# Antibody variants against steroid delta-isomerase

The target is steroid delta-isomerase from Pseudomonadota: MLRPEGVVPGSTDDSSASSETTFPVHKQLEAYNARDIEAFMQWWAEDCEYYAFPSTLLAKGAAEVRARHVSRFDEPNLFGRLIARSVVDNVVVDHEVVTRTFAEGEGEVDVLAIYEVQHGKIVKAWFKMGTPRLTCEGD

The starting binder is an antibody Fv with heavy and light chains: VH: QVQLVQSGAEVKKPGASVKVSCKAFGYTFDFSLIHWVRQAPGQGLEWVGWIDIDDNVANYAQKFQGRVTMTRDTSISTAYMELSRLRSDDTAVYYCARQDIDGDRIDIWGQGTMVTVSS VL: DIQMTQSPSSVSASVGDRVTIACRASESIDKYLNWYQQRPGKAPQLLIYAASSLESGVPSRFSGSGSGTDFTLTINSLQPEDFATYYCQQNKDLPMTFGGGTKLEIK

Here is the predicted structure of the unmutated complex.
């Protein structure tokens, strides 16, 4: 029995829509890594929401998101390295390894960053932080 | 062993300030929220506010806005709550509590700090 | 602000009884509700999170249910150590708010 004609799923995927969804997320990551607060904030909606995964609201609105990042961007070694990105509709999930300056020294942490995008801006975000790893200076 | 250890009891006069400390053990302090909750004698629990330790941003219940400041020192894994212009109705046990890194549980509580405000 | 109403404010019961405690939110909090036990002179202890998830080390005679605005804590077969005050708390939105408490007393 031959396959029926017209049973070809996934042909409706629109790379242009995917680009519109990922572009704000990518641009805000570039600004984060440049520690450029003004460039960073242009990708966040005025009424955005910022969560600790799964549900704890940490910041409501762009002003509070800005306040959270001002001191973060003073860290001289701050860098988010993108490991993997997945897109489903208007949601982007980034797996990053972020270099941080912790009280006990320099280190890294795995982060799942989940973004909801509307009209070219991030409207909601959720962050799942992994266990930090200190960088040893022993070799 | 995850635990929170608070500073000792305080006796204050009206109009003074008090600063209560909360030292964390056994977990990564930087990736936590520290809540402050008070309980007047014979009464229920009242949320005072929280501090996000990582970014040093606090949120306060409106009743305490302008009188409370929440801070932390990550080098000694310690959170602080300072309450100013004390009144007799600020007499309470003040608890600190950790919201875990998963973001939905307030699972570890300090032993409480009794603050007594009397003339 | 999301108001949390507990009922009853107190209940008398005997060892071995089944007790239910109700908690009502002034607007939907989905499943973002915690339950705490507080023994006299002690800090609160987490019993239930996310409405129905049992915290590690909590006896299975405790259970939570509900979503939206109406929640219950159930204690099956009360033990002497269960006579305490119980609080619900919403973890959906700021400011975080507690119910008024339910004192469970020995009959």
């Amino acid at each position: 029995m031959l396959r029926p004609e017209g049973v070809v799923p996934g042909s409706t995927d629109d790379s242009s829509a995917s680009s519109e969804t990922t572009f704000p997320v990518h641009k805000q990551l570039e600004a984060y890594n440049a520690r450029d607060i003004e460039a960073f904030m242009q990708w966040w909606a005025e009424d955005c929401e910022y969560y600790a995964f799964p549900s704890t609201l940490l910041a409501k609105g762009a002003a509070e998101v800005r306040a959270r990042h001002v001191s973060r961007f003073d860290e001289p070694n701050l860098f988010g390295r993108l490991i993997a990105r997945s897109v489903v509709d208007n949601v982007v999930v980034d797996h990053e390894v972020v270099t941080r300056t912790f009280a006990e020294g320099e280190g890294e942490v795995d982060v799942l960053a989940i973004y909801e995008v509307q009209h070219g801006k991030i409207v909601k975000a959720w962050f799942k932080m992994g266990t930090p790893r200190l960088t040893c200076e022993g070799d | 062993q995850v635990q929170l250890v608070q500073s000792g009891a305080e006796v204050k006069k009206p109009g003074a300030s008090v600063k209560v400390s909360c030292k964390a053990f056994g977990y990564t302090f930087d990736f936590s929220l520290i809540h402050w909750v008070r309980q007047a004698p014979g009464q229920g629990l009242e949320w005072v506010g929280w501090i996000d330790i990582d970014d040093n941003v606090a949120n306060y219940a409106q009743k305490f806005q302008g009188r409370v400041t929440m801070t932390r020192d990550t080098s000694i894994s310690t959170a602080y709550m300072e309450l100013s212009r004390l009144r007799s109705d600020d007499t309470a046990v003040y608890y600190c509590a950790r919201q875990d890194i998963d973001g939905d549980r307030i699972d570890i509580w300090g032993q409480g700090t009794m603050v007594t405000v009397s003339s | 602000d999301i108001q949390m109403t507990q009922s009853p404010s107190s209940v008398s019961a005997s060892v071995g009884d089944r007790v239910t405690i109700a908690c009502r939110a002034s607007e939907s909090i989905d499943k973002y509700l915690n339950w705490y036990q507080q023994r006299p002179g002690k800090a609160p202890q987490l019993l239930i999170y996310a409405a129905s998830s049992l915290e590690s080390g909590v006896p299975s005679r405790f259970s939570g249910s509900g979503s939206g605005t109406d929640f219950t804590l159930t204690i099956n077969s009360l033990q002497p150590e269960d006579f305490a005050t119980y609080y619900c708390q919403q973890n959906k939105d700021l400011p975080m708010t507690f119910g008024g408490g339910t004192k469970l007393e020995i009959k």

The target site includes a stretch of strand and loop from Ala52 to Lys60, a basic group formed by Arg68, Arg72 and Arg100, and a nonpolar patch of Phe102, Val109, Met129 and Pro132, with Lys128 nearby. Binder residues are marked heavy or light, and numbering is sequential along each chain.

All structures and binding changes here are computed from modelled interfaces, not measured. Each mutant is made from and compared with the current lead, initially the starting binder.

## Heavy p.Leu33Arg

What happens when arginine replaces this CDR-H1 leucine?

Predicted binding is reduced. Heavy Leu33 rests against target Leu58, whereas the mutant cannot be placed reliably. A long, charged side chain probably suits that nonpolar contact poorly, and leucine stays.

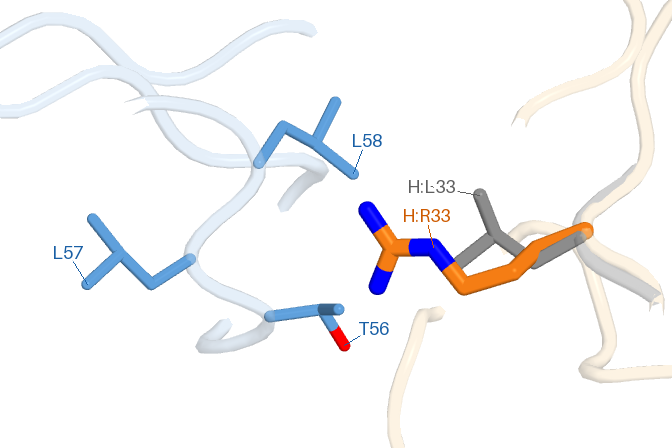
Heavy p.Leu33Arg is overlaid on the lead's pose near target Thr56, Leu57 and Leu58, with the old side chain gray, the new orange and target residues blue. Only one of the repeated predictions is pictured each time, with dashes for its possible hydrogen bonds; the text goes by what most predictions agree on, which may be fewer bonds.

## Heavy p.Trp50Val

Can valine stand in for this CDR-H2 tryptophan?

The mutation reduces predicted binding and is dropped. Heavy Trp50 lies across target Thr56, Leu57 and Leu58. The mutant has no dependable pose, but valine is presumably too small to cover the same stretch.

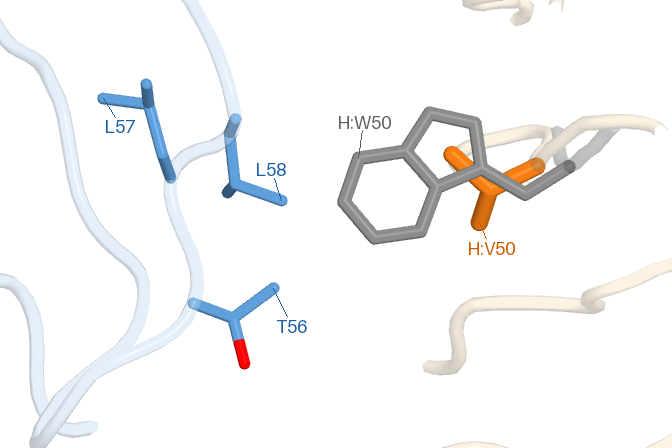
Heavy p.Trp50Val is shown with target Thr56, Leu57 and Leu58.

## Heavy p.Asp102Ile

Does exchanging this CDR-H3 acid for isoleucine matter?

Predicted binding is essentially unchanged, so aspartate stays. Its salt bridge to target Lys128 gives way to a backbone hydrogen bond with the same residue, suggesting that the charge pair is dispensable.

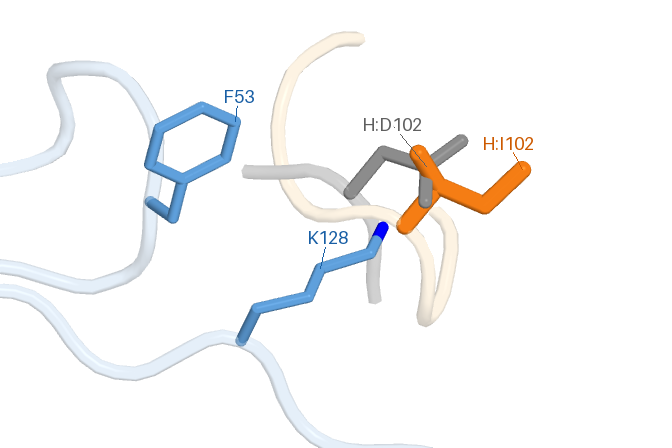
Heavy p.Asp102Ile appears beside target Phe53 and Lys128.

## Light p.Asn91Tyr

What does tyrosine do at this CDR-L3 position?

It leaves predicted binding about the same and is not kept. Light Asn91 has no steady target contact, while tyrosine grazes target Ser55. Heavy Asp104 also gains a hydrogen bond to that serine, without evident benefit.

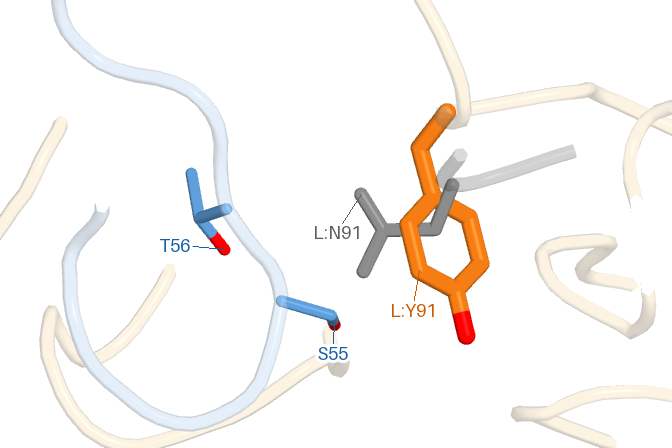
Light p.Asn91Tyr is drawn with target Ser55 and Thr56.

## Heavy p.Asp55Glu

How does a longer acid fare in CDR-H2?

Predicted binding is improved, and this mutant becomes the current lead. Heavy Asp55 lies against target Arg68 and forms a salt bridge with it. Glutamate keeps the packing but pairs with target Arg72 instead. Its extra methylene may let the charge reach a better position among the arginines.

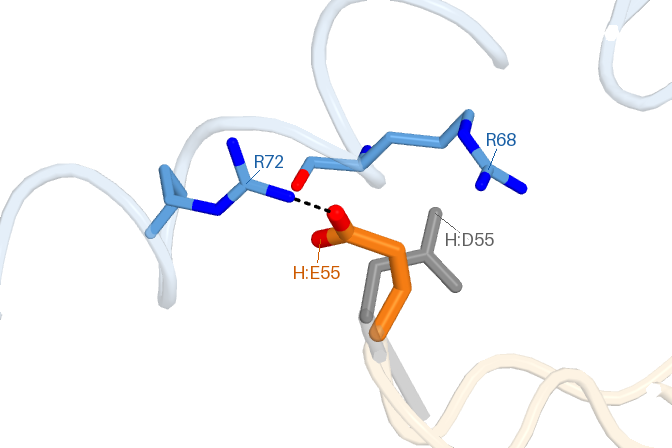
Heavy p.Asp55Glu is shown with target Arg68 and Arg72.

## Heavy p.Phe31Leu

What follows when leucine replaces this CDR-H1 ring?

Predicted binding is reduced, so phenylalanine is retained. In the current lead it contacts target Phe102 and Pro132, while leucine reaches only the proline. Heavy Ile101 also loses its contact with target Leu58. Thinner nonpolar coverage plausibly explains the cost in this background.

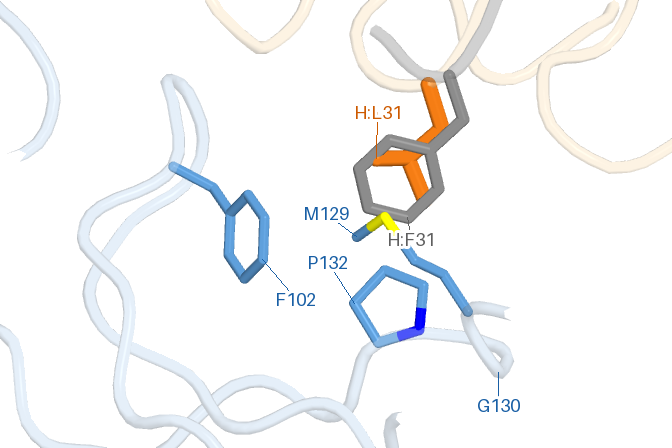
Heavy p.Phe31Leu appears with target Phe102, Met129, Gly130 and Pro132.

## Heavy p.Ile101Leu

Does side-chain branching matter here in CDR-H3?

There is no appreciable change in predicted binding, and isoleucine stays. Heavy Ile101 sits against target Leu58, whereas leucine brushes target Ala52, Phe53 and Leu58. The lighter, more scattered contacts seem an even trade.

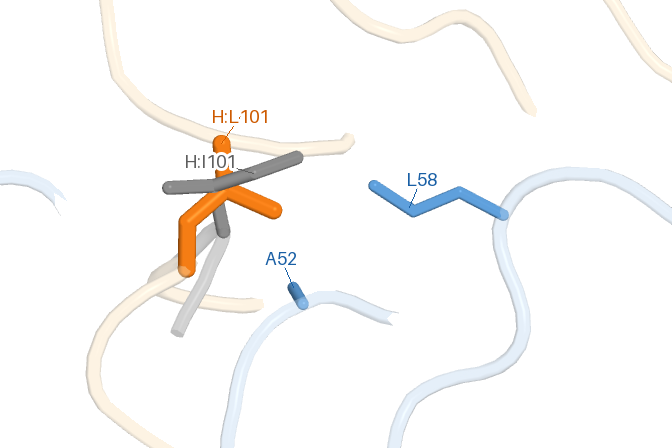
Heavy p.Ile101Leu is drawn beside target Ala52 and Leu58.

## Heavy p.Phe31Leu + p.Asp52Phe + p.Val57Tyr + p.Asp104Tyr

What comes of changing all three heavy-chain loops together?

Predicted binding is greatly reduced, and the set is discarded. In the current lead, heavy Phe31 meets the nonpolar patch, heavy Asp52 and Val57 engage target Arg68 by salt bridge and packing respectively, and heavy Asp104 hydrogen-bonds to target Ser55. The mutant has no trustworthy pose. Lost polar pairings and added bulk may compound the cost of heavy p.Phe31Leu, but their shares cannot be separated.

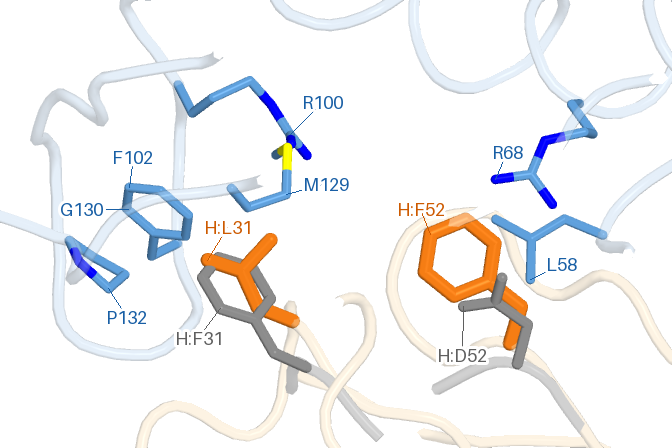
Heavy p.Phe31Leu + p.Asp52Phe are shown with target residues including Arg68, Arg100, Phe102 and Pro132.

## Heavy p.Gly103Tyr

What if this CDR-H3 glycine becomes tyrosine?

The result is reduced predicted binding, so glycine remains. It lightly touches target Thr56 in the current lead, and the mutant's placement is uncertain. The loop may need glycine's small size or backbone freedom.

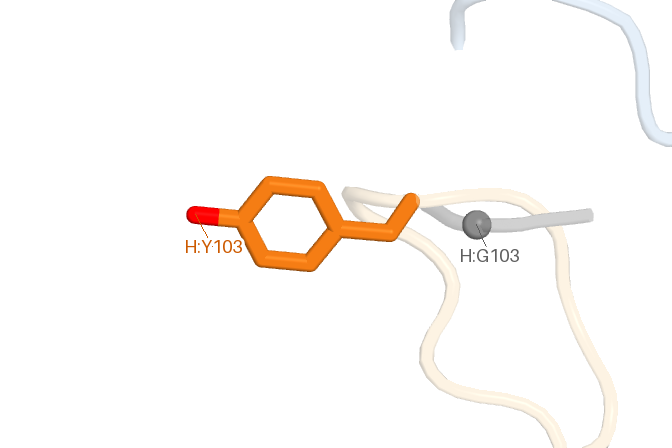
Heavy p.Gly103Tyr is shown with no target residue close enough to draw.

## Heavy p.Asp102Ser

How does a small polar residue compare with this aspartate?

Predicted binding holds roughly level, and the current lead stands. Serine preserves the packing against target Lys128 while giving up the salt bridge. As with isoleucine, losing the charge appears to cost little.

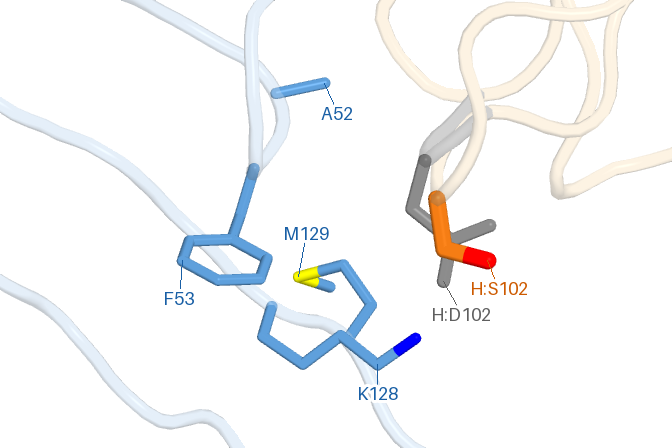
Heavy p.Asp102Ser appears with target Ala52, Phe53, Lys128 and Met129.

## Heavy p.Asp54Phe

What happens when this CDR-H2 acid becomes aromatic?

Predicted binding is greatly improved, making this mutant the current lead. Heavy Asp54 forms salt bridges with target Arg72 and Arg100. Phenylalanine instead nestles against target Arg100, Phe102 and Met129, and heavy Glu55 picks up a salt bridge to target Arg100.

Some contacts disappear: heavy Phe31 with target Phe102, heavy Glu55 with target Arg68, and the hydrogen bond from heavy Gln99 to target Thr56. Burying nonpolar surface probably outweighs these losses, especially as the neighbouring glutamate can pair with the arginines.

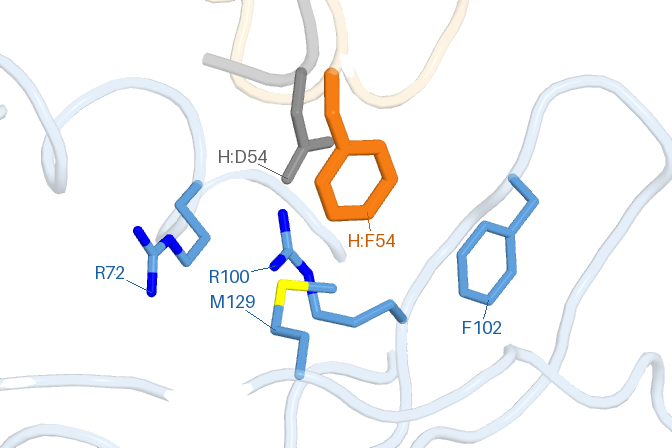
Heavy p.Asp54Phe is drawn with target Arg72, Arg100, Phe102 and Met129.

## Heavy p.Phe31Tyr + p.Asn59Met + p.Asp104Pro + light p.Leu94His

How do these mutations across both chains fare?

They sharply reduce predicted binding, and none is kept. In the current lead, heavy Phe31 contacts target Met129 and Pro132, heavy Asn59 and Asp104 hydrogen-bond to target Glu64 and Ser55 respectively, and light Leu94 skims the surface around target Leu57. No reliable pose emerges for the mutant. Lost hydrogen bonds or a proline-constrained CDR-H3 could contribute, but no single cause is isolated.

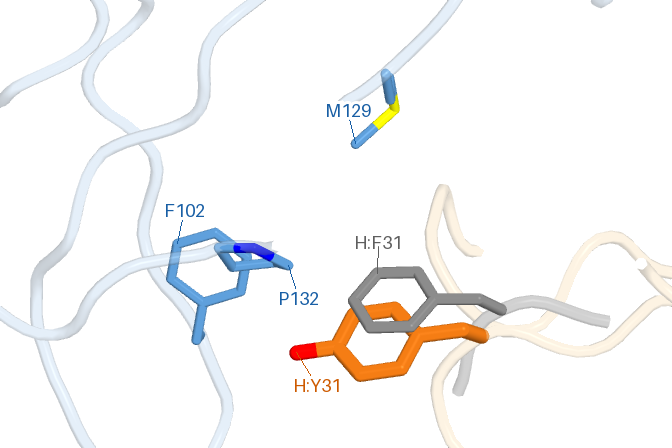
Heavy p.Phe31Tyr is overlaid on the lead's pose near target Phe102, Met129 and Pro132.

## Heavy p.Leu33Asn

Can a polar residue of similar size replace this leucine?

Predicted binding is strongly reduced, so leucine stays against target Leu58. The asparagine mutant cannot be positioned with confidence. Together with the arginine result, this suggests that the position needs nonpolar character, and that similar size is not enough.

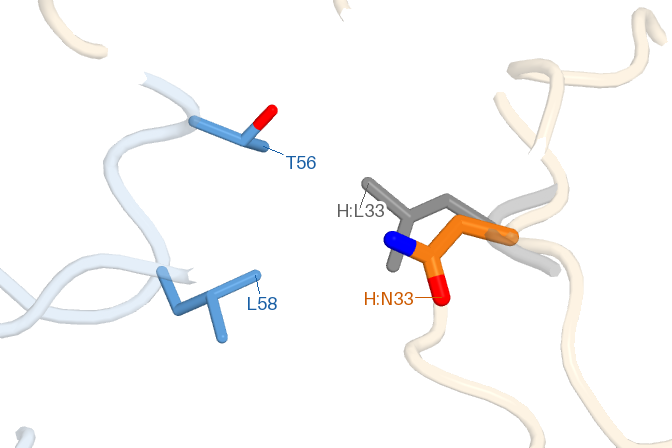
Heavy p.Leu33Asn is overlaid on the lead's pose beside target Thr56 and Leu58.

## Heavy p.Asp30Ile + p.Phe31Leu + p.Asp102Gln + light p.Met96Tyr

What results from altering CDR-H1, CDR-H3 and CDR-L3 together?

The combination improves predicted binding and becomes the current lead. Heavy Ile30 reaches target Phe102, where aspartate makes no steady contact. Heavy Leu31 keeps target Pro132 but loses Met129, heavy Gln102 lies along target Lys128 without the salt bridge, and light Tyr96 adds a glancing contact with target Thr56.

Elsewhere, heavy Trp50 and Gln99 regain target Thr56, and heavy Phe54 extends to target Pro132, while heavy Asn59 and Ile101 release target Glu64 and Leu58 respectively. Heavy Ile30 and Phe54 may cover enough of the nonpolar patch to make heavy Leu31 tolerable now, though no one mutation can take the credit.

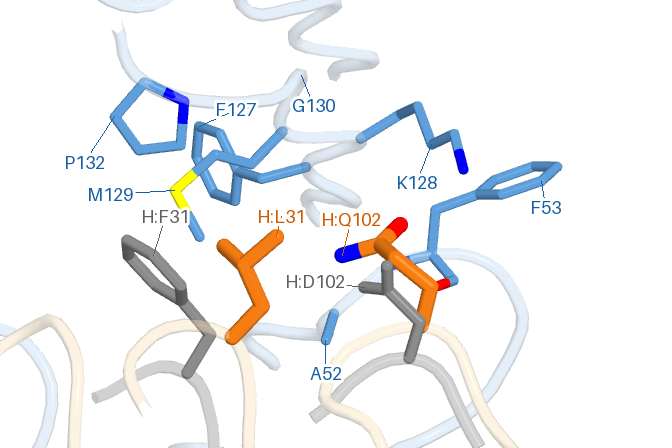
Heavy p.Asp102Gln + p.Phe31Leu are shown with target residues including Phe53, Lys128, Met129 and Pro132.

## Heavy p.Gln102Pro

What does proline do at this CDR-H3 position?

Predicted binding is reduced by a wide margin, and glutamine remains. The binder adopts a different pose, with proline against target Leu57, Leu58 and Ala59 instead of Lys128. Unlike the other residues tried here, proline locks the backbone and lacks an amide hydrogen, which may reshape the loop.

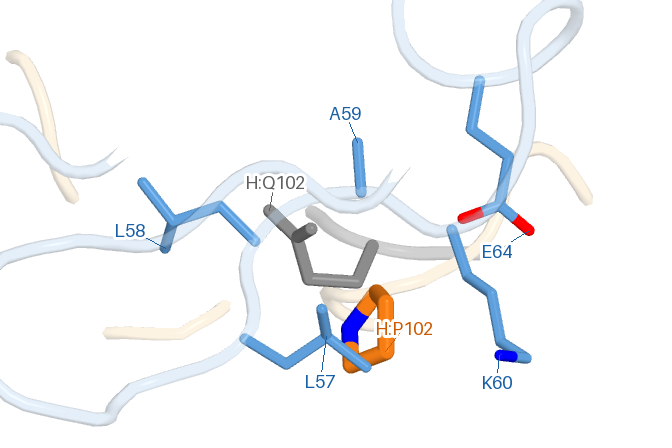
Heavy p.Gln102Pro is shown with the lead overlaid on the mutant's pose, near target Leu57, Leu58, Ala59, Lys60 and Glu64.

## Light p.Lys92Tyr

Does swapping this CDR-L3 lysine for tyrosine make a difference?

Predicted binding is practically unchanged, and lysine is kept. Either side chain only grazes target Leu57, so the position seems peripheral.

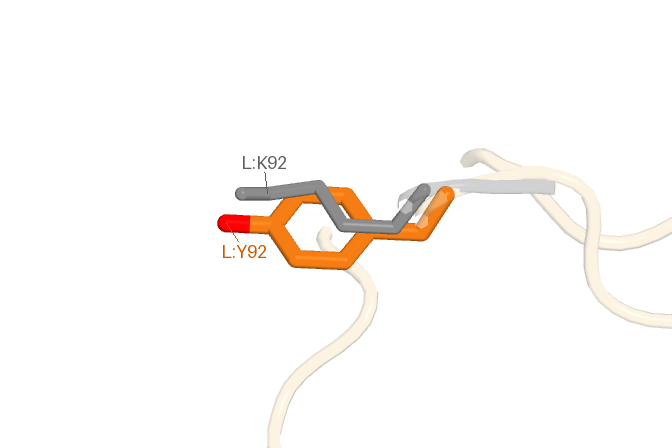
Light p.Lys92Tyr appears with no target residue near enough to draw.

## Heavy p.Gln102Ser + p.Asp104Glu + p.Ile106Leu + light p.Asp93Asn

How do these chemically modest mutations behave together?

Predicted binding is greatly reduced, and the current lead stands. There, heavy Gln102 contacts target Lys128, heavy Asp104 brushes target Ser55 and Thr56, heavy Ile106 has no steady target partner, and light Asp93 forms a salt bridge with target Lys60. The mutant yields no convincing pose. Losing that bridge or disturbing CDR-H3 might be responsible, but the contacts do not settle it.

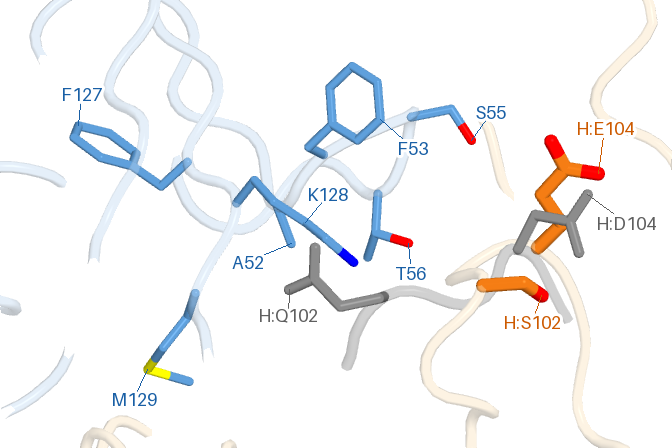
Heavy p.Gln102Ser + p.Asp104Glu are overlaid on the lead's pose near target residues including Ser55, Thr56 and Lys128.

## The resulting design

Which mutant ranks highest overall?

It carries heavy p.Asp30Ile + p.Phe31Leu + p.Asp54Phe + p.Asp55Glu + p.Asp102Gln + light p.Met96Tyr. Its predicted binding is greatly improved over the start, and its interface is modelled with confidence.

Its sequence is: VH: QVQLVQSGAEVKKPGASVKVSCKAFGYTFILSLIHWVRQAPGQGLEWVGWIDIFENVANYAQKFQGRVTMTRDTSISTAYMELSRLRSDDTAVYYCARQDIQGDRIDIWGQGTMVTVSS VL: DIQMTQSPSSVSASVGDRVTIACRASESIDKYLNWYQQRPGKAPQLLIYAASSLESGVPSRFSGSGSGTDFTLTINSLQPEDFATYYCQQNKDLPYTFGGGTKLEIK

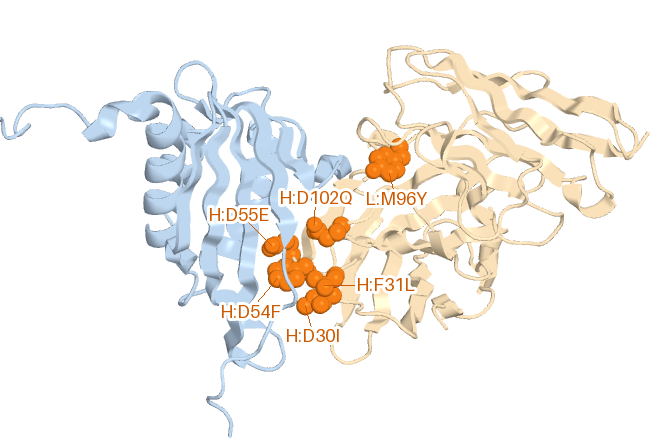
The whole final complex shows the target in pale blue and the binder in pale orange, with side chains that differ from the start as orange spheres.

## What does this target want from a binder?

The predictions favor nonpolar cover over target Phe102, Met129 and Pro132. Phenylalanine at heavy 54 has the clearest support, while heavy Ile30 and Leu31 are supported only as part of a combination. Beside that patch, acids suit the arginines: heavy Glu55 pairs with target Arg72 and Arg100, and heavy Asp52 with target Arg68, which heavy Val57 also contacts.

Along target Thr56 to Leu58, the predictions favor a broad aromatic at heavy 50, nonpolar leucine at heavy 33 and glycine at heavy 103. Heavy Gln99 hydrogen-bonds to target Thr56, light Tyr32 meets target Ser55 and light Asp93 pairs with target Lys60, though none of these three is tested alone.

Heavy 101 and 102 and light 91 and 92 accept some variation with little predicted effect. The changes to avoid are polar or charged residues at heavy 33, a small side chain at heavy 50, bulk at heavy 103 and proline at heavy 102. Every combination that alters heavy Asp104 also ranks far lower, although its own role remains unresolved.